# Nanobody mutations at the surface of a Rho-binding antiterminator

The target was the Rho-binding antiterminator from Gammaproteobacteria.

Target sequence: MKAYKPIPCMLHEQYEFAALKMRYIELVWLDEGGTERSIKVKPIDLFAKQGAEYLKGKTPAGEICLLRLDQIKSPVWAESGEPLLGSRD

Starting nanobody, numbered sequentially along the chain: QVQLQESGGGLVQAGGSLRLSCAASGRALSDYIIGWFRQAPGKEREFVTAITWSGRRTNYADSVKGRFTISRDNAKNTAYLQMNSLKPEDTAVYYCAGSEEGPLSPEESYAYWGQGTQVTVSS

Predicted structure:
């Protein structure tokens, strides 16, 4: 696991807003092997653990996923396709 | 559970164009990544293209890049495959497939499949 790299504050606020408003985001996740995965998720919580920050989200199928914030790429609002603010790659 | 139905296949001359549609029922198309795969006689089914939920990201097989365009209209619950500059090598049964997550190109990512529509490109 690579060392955690904090994300921009504006992007963190966008994830908090998504969780508060129960909005879906579409994102790309890099797994441990470097494989890119496209995921649609509704954030339900953000939290810190052991020096890293995490998004807890729920997929449309109801599955719970836990994503380290610095491993999320290209987050966009699922409805519009617009990038989340602060989400430069 | 989503049901997918392809339409728009047929016979077309080389150099021609054809547009395939994939209509979803049972669940909203917006819940799925949509992929197109094809299978020629005697060959394994191969990836053609895919599009994410919002349409923001797409992926194309090298063999169709520049000639085929995937799109989706979530309000109409339909995805499309525009096929231009068709070649005899494009002759195959084309399948629409749905997935709840990526990766986009492996067939194993896709849990839901239509029954297929035949495309035949004559020389």
């Amino acid at each position: 696991m690579k060392a955690y790299k904090p994300i921009p504050c504006m992007l963190h606020e966008q994830y908090e807003f998504a969780a508060l408003k129960m909005r879906y985001i579409e994102l790309v996740w890099l797994d441990e092997g470097g494989t890119e995965r496209s995921i649609k998720v509704k954030p339900i919580d953000l939290f810190a653990k052991q020096g890293a920050e995490y998004l807890k989200g729920k997929t449309p199928a109801g599955e719970i996923c836990l994503l380290r914030l610095d491993q999320i790429k290209s987050p966009v609002w699922a409805e519009s396709g617009e990038p989340l603010l602060g989400s430069r790659d | 559970q989503v049901q997918l139905q392809e339409s728009g296949g047929g016979l077309v001359q080389a150099g021609g164009s054809l547009r395939l549609s994939c209509a979803a029922s049972g669940r909203a198309l917006s819940d799925y990544i949509i992929g197109w795969f094809r299978q020629a006689p005697g060959k394994e089914r191969e990836f053609v293209t895919a599009i994410t939920w919002s349409g923001r990201r797409t992926n194309y097989a090298d063999s169709v890049k520049g000639r085929f365009t995937i799109s989706r209209d979530n309000a109409k619950n339909t995805a499309y495959l525009q096929m231009n500059s068709l070649k005899p090598e494009d002759t195959a049964v084309y399948y629409c497939a749905g997935s709840e997550e990526g990766p986009l190109s492996p067939e194993e990512s896709y849990a839901y499949w239509g029954q297929g529509t035949q495309v035949t490109v004559s020389s």

Every structure and binding change described here came from a computational model judging predicted interfaces, and none was measured.

## CDR2 and CDR3 over the target's strands

The first trial made W53L in the nanobody's CDR2, and the predicted effect was negative. Trp53 had rested against target Glu26, Ser38, Ile39 and Lys40, bridging neighboring strands. With leucine, the model could not place the nanobody reliably. A smaller, branched side chain probably could not cover this patch as a flat aromatic ring did.

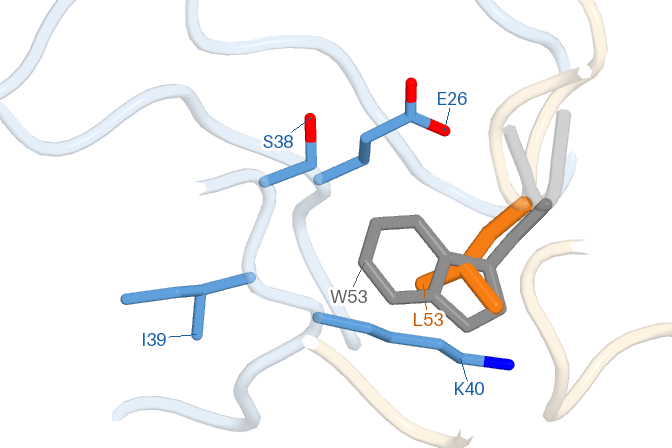
W53L, laid onto the earlier design's pose, with the old side chain in gray, the new one in orange and target Glu26, Ser38, Ile39 and Lys40 in blue. Each close-up shows one of several predicted models, with close polar atoms joined by dashes; a bond that most other predictions lack is treated as absent in the text.

R57Q, also in CDR2, had a negative predicted effect. Arg57 had lain against target Val28 and formed a salt bridge with target Glu36, whereas the glutamine variant had no dependable binding mode. Glutamine can donate hydrogen bonds but is shorter and uncharged, so the loss of the ion pair was a likely cause.

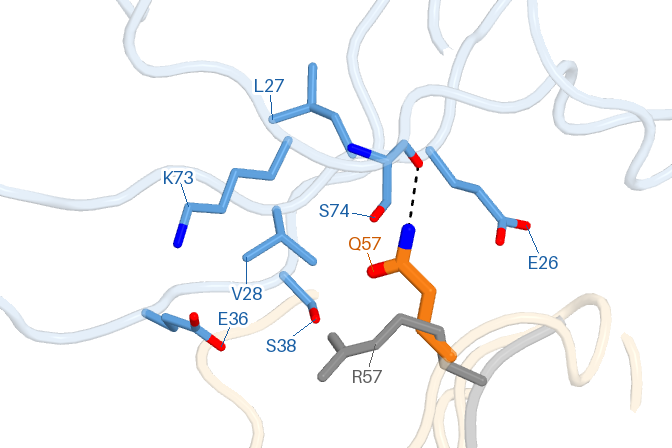
R57Q and nearby target residues, including Glu26, Val28, Glu36 and Ser38.

In CDR3, P103L gave a negative predicted effect. Pro103 had sat against target Thr35 and Arg37, directly after the nanobody's Gly102, which made a main-chain hydrogen bond with target Ser38. The leucine variant's position was uncertain. Proline may have helped hold the loop in shape, something a greasy side chain alone would not do.

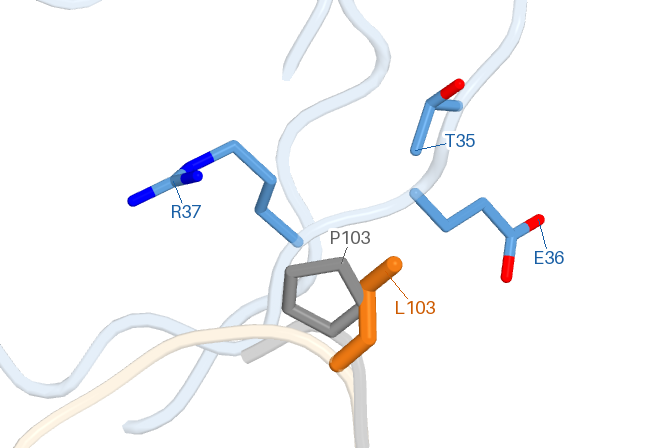
P103L beside target Thr35, Glu36 and Arg37.

The next trial tested R57Y, for which the predicted effect was negative. No trustworthy complex emerged. Tyrosine could in principle cover target Val28, but it could not replace the salt bridge to target Glu36. Together with the glutamine result, this suggested that the position needed arginine's charge and reach, so the nanobody kept Arg57.

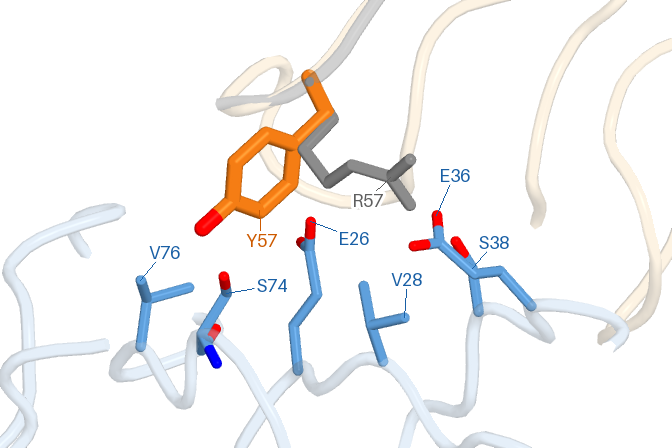
R57Y, laid onto the earlier design's pose, among target residues including Val28, Glu36 and Ser38.

## Contacts from across the CDRs

The predicted effect of S54T, in CDR2, was negative. Ser54 had hydrogen-bonded to target Glu26 through both its backbone and its hydroxyl, while nestling against Ala78 in a target loop. Threonine retained a hydroxyl, yet the docking became unreliable. Its extra methyl group may have crowded the site or turned the hydroxyl away from the carboxylate.

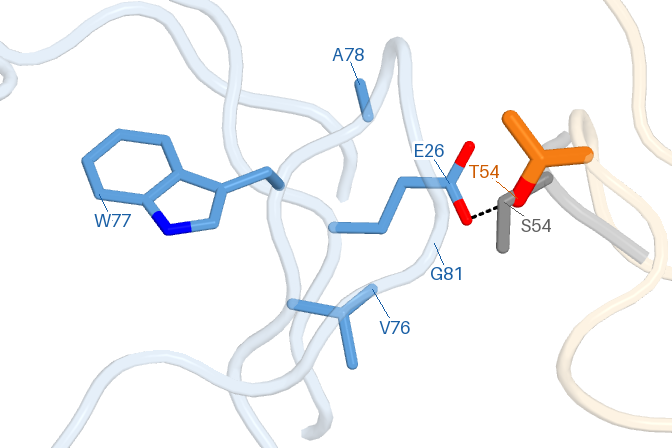
S54T near target Glu26, Val76, Trp77, Ala78 and Gly81.

With I33E, in CDR1, the predicted effect was negative. Ile33 had only grazed target Ser38, so little direct contact was at stake, but the glutamate variant lacked a well-defined placement. Isoleucine may have supported the surrounding nanobody loops, and a carboxylate would be costly to bury there without a partner.

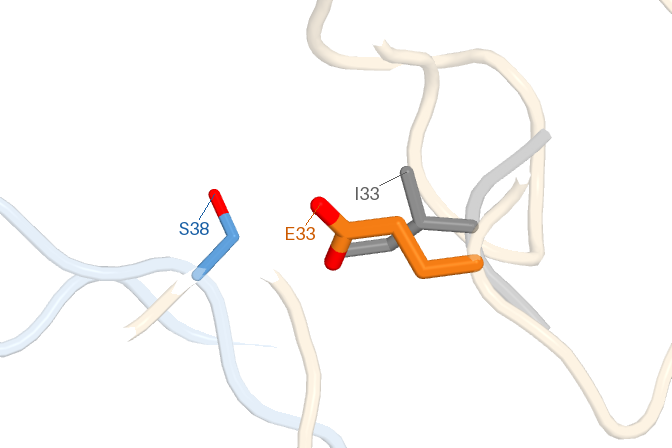
I33E with target Ser38.

P103D came next, and its predicted effect was negative. Aspartate might seem a natural partner for target Arg37, but the model found no convincing arrangement to replace proline's contacts with that residue and target Thr35. As with leucine, losing the ring may have loosened CDR3. The starting design remained the current lead.

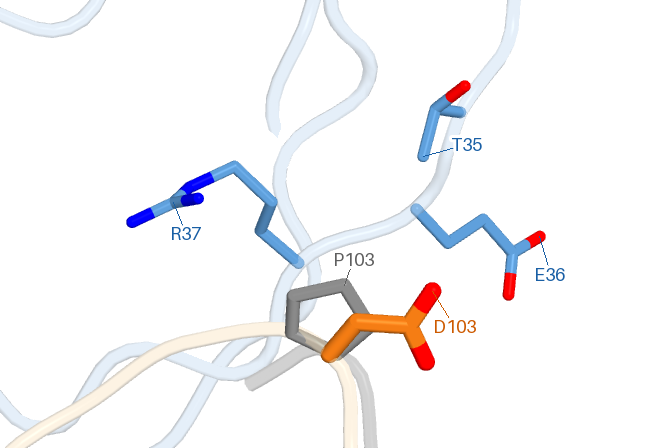
P103D alongside target Thr35, Glu36 and Arg37.

For R56A, in CDR2, the predicted effect was positive. Arg56 had leaned on target Val76 and Pro83 and donated a hydrogen bond to the backbone of target Gly81. Ala56 merely brushed target Glu26, Val76 and Gly81, so the contacts did not account for the gain. Possibly, immobilizing and desolvating a long charged side chain had cost more than its interactions returned. The R56A variant became the current lead.

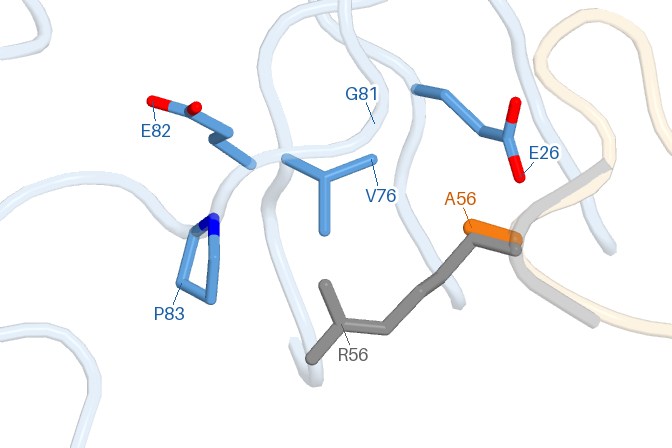
R56A with target Glu26, Val76, Gly81, Glu82 and Pro83.

Added to that design, E101S in CDR3 had a large positive predicted effect. Glu101 had skimmed target Ser38 and Ile39 without forming a salt bridge, and Ser101 made only slight contact with Ser38. No new bond explained the improvement. A plausible reading was that it removed a bulky, unpaired charge from beside the main-chain link between nanobody Gly102 and the target strand. The current lead now carried R56A and E101S.

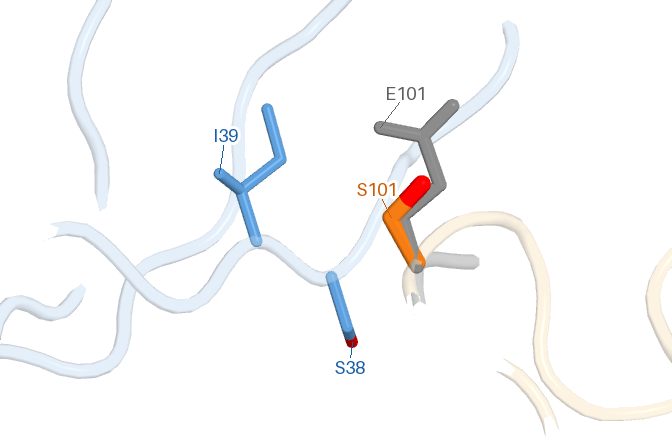
E101S next to target Ser38 and Ile39.

## Along the strand carrying target Ser38

The predicted effect of I33L was neutral. Leucine touched target Ser38 as lightly as isoleucine had. The two have the same size and similar hydrophobicity, so the exact branching apparently mattered little. The current lead kept Ile33.

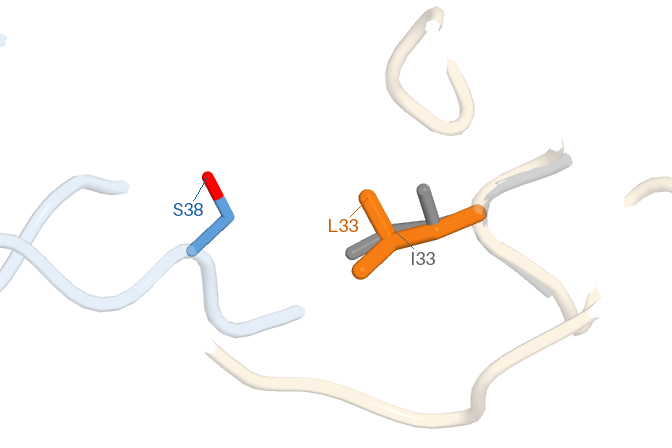
I33L beside target Ser38.

P103E made essentially no predicted difference. Glu103 kept proline's contact with target Thr35 but lost the one with target Arg37, and formed no salt bridge to it. Proline was therefore not indispensable. Glutamate's longer, flexible side chain may have fitted where leucine and aspartate had not. Those were tested on the starting design, however, and the current lead may simply have been more tolerant. Pro103 stayed.

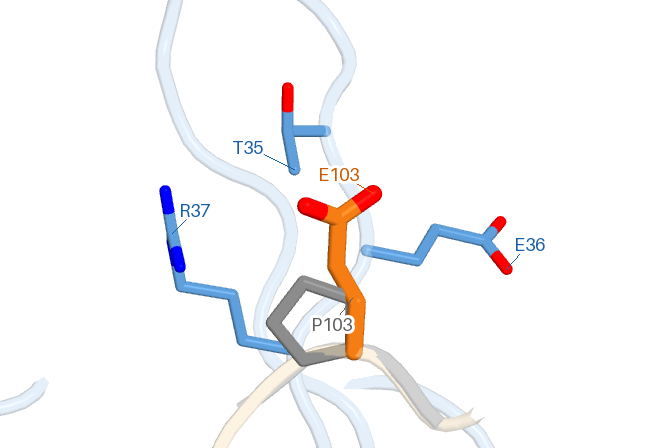
P103E with target Thr35, Glu36 and Arg37.

For S101A, the predicted effect was neutral. Alanine kept serine's faint contact with target Ser38, and the nanobody's Arg57 gained a hydrogen bond to that same residue without any overall benefit. The serine hydroxyl thus seemed dispensable, supporting the idea that the earlier gain came from removing glutamate's bulk or charge. Ser101 was retained.

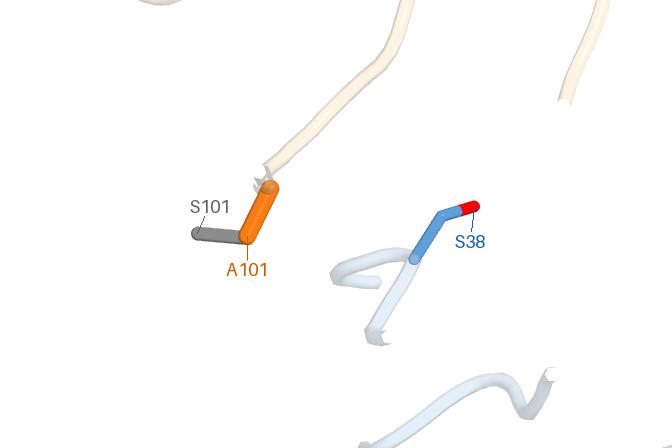
S101A near target Ser38.

I33T had a negative predicted effect. Isoleucine's light touch on target Ser38 gave way to no consistent target contact at all. Threonine is branched like isoleucine but smaller and more polar. With leucine tolerated and glutamate disfavored, the position appeared to need a sizable hydrophobic side chain, perhaps as much for the nanobody's own packing as for the target.

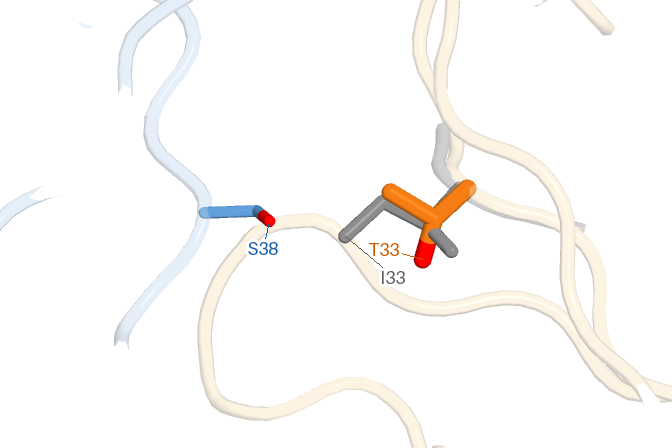
I33T with target Ser38.

The predicted effect of L104R, in CDR3, was large and negative. Leu104 had only just reached target Ser38, yet with arginine the model no longer settled on a binding mode. So slight a contact could not explain the loss. Leucine may have helped seat CDR3 through hydrophobic packing, a role poorly suited to a long, charged side chain.

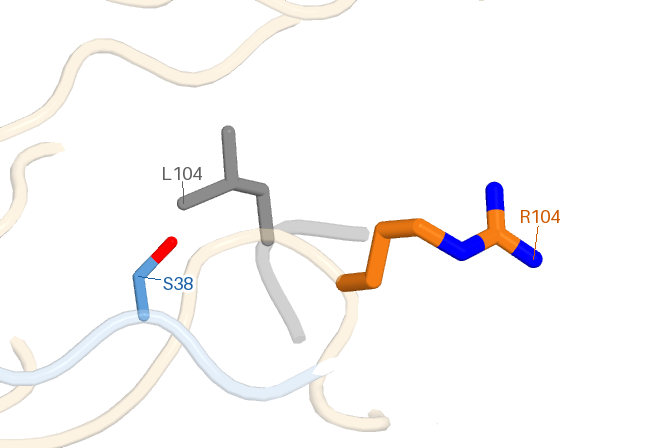
L104R beside target Ser38.

## Around target Glu26 and Ser38

T52Y, in CDR2, produced a large negative predicted effect. Thr52 had fitted against target Glu26 and hydrogen-bonded to it, while the tyrosine variant could not be positioned with any certainty. Tyrosine carries its hydroxyl much farther from the backbone, so it probably overshot the carboxylate and crowded the neighboring CDR2 contacts.

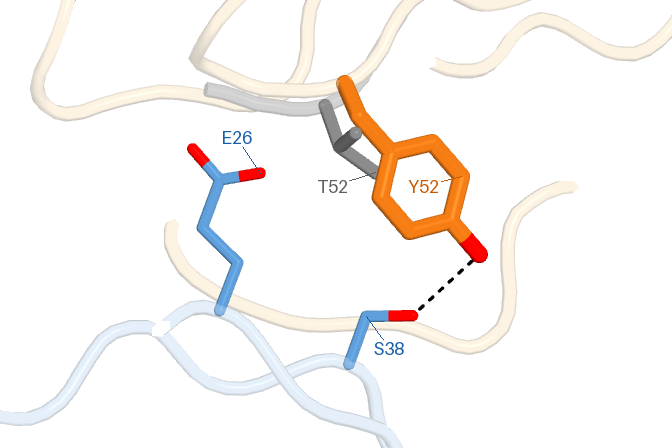
T52Y with target Glu26 and Ser38.

For S54K, the predicted effect was large and negative. Lysine offered a charge complementary to target Glu26, but no credible complex formed to replace serine's hydrogen bonds to that residue and its fit against target Ala78. Since even threonine had been disfavored, the space probably suited only a very small side chain, whatever the charge.

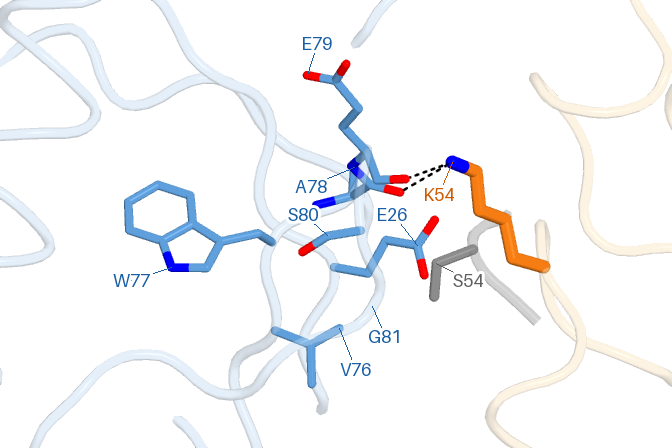
S54K between target Glu26 and the loop from Val76 to Gly81.

W53F had a positive predicted effect. Phe53 kept tryptophan's contacts with target Glu26, Ser38, Ile39 and Lys40, and added a hydrogen bond from its backbone to Glu26. Elsewhere, nanobody Asp31 gained a salt bridge with target Lys40, and nanobody Ile33 settled more firmly against target Ser38. The nanobody's Thr52 lost its packing against target Glu26 but kept the hydrogen bond.

The smaller ring seemingly let CDR1 and CDR2 seat themselves better while preserving the flat aromatic face that leucine had lacked. W53F joined R56A and E101S in the current lead.

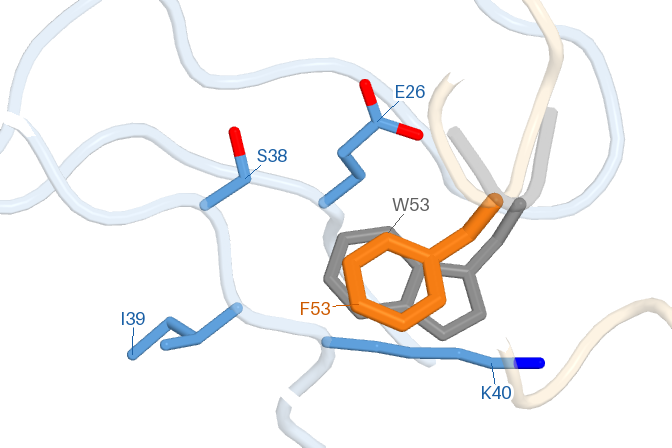
W53F against target Glu26, Ser38, Ile39 and Lys40.

With L104M, the predicted effect was neutral. Methionine made the same marginal contact with target Ser38 as leucine. Set against the arginine result, this suggested that hydrophobic character mattered more here than exact shape. The current lead kept Leu104.

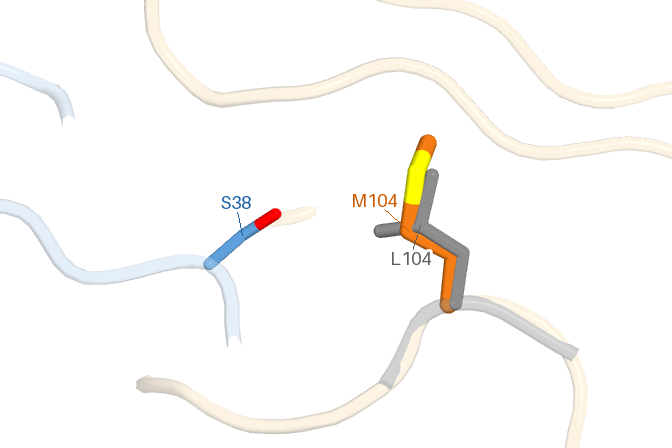
L104M near target Ser38.

## The interface as a whole

The best design carried W53F, R56A and E101S. Its predicted binding was far better than that of the starting nanobody, and its interface was modelled with confidence.

Final sequence: QVQLQESGGGLVQAGGSLRLSCAASGRALSDYIIGWFRQAPGKEREFVTAITFSGARTNYADSVKGRFTISRDNAKNTAYLQMNSLKPEDTAVYYCAGSESGPLSPEESYAYWGQGTQVTVSS

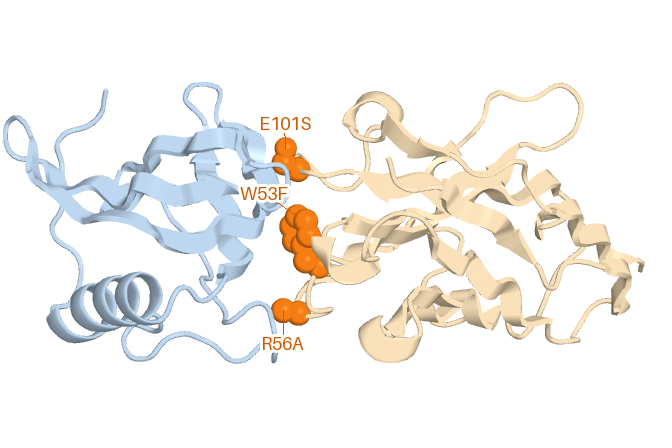
The final complex, with the target in pale blue, the nanobody in pale orange and the side chains changed by W53F, R56A and E101S as orange spheres.

The predictions favored a binder that gripped target Glu26 and the strand running from Thr35 to Lys40, with CDR2 carrying much of the interface. Target Glu26 was best served by the small hydroxyl-bearing side chains of nanobody Thr52 and Ser54. Between them, position 53 needed an aromatic ring, preferably phenylalanine, to cover the adjoining strands. Nanobody Arg57 supplied the reach to lie across target Val28 and the charge to pair with target Glu36.

On either side, nanobody Ser30 and Asp31 held target Lys40, and nanobody Gly102 bonded main chain to main chain with target Ser38, although these positions were never varied. Nanobody Pro103 lay against target Thr35 and Arg37, and glutamate was the only tested substitute that was tolerated there.

At the margins, the predictions preferred small, uncharged side chains at nanobody positions 56 and 101, which in the final complex rested against target Val76 and Ile39, respectively. They also favored hydrophobic ones at positions 33 and 104. The changes to avoid were added bulk at 52 or 54, loss of the ring at 53 or the arginine at 57, and polar or charged replacements at 33 or 104.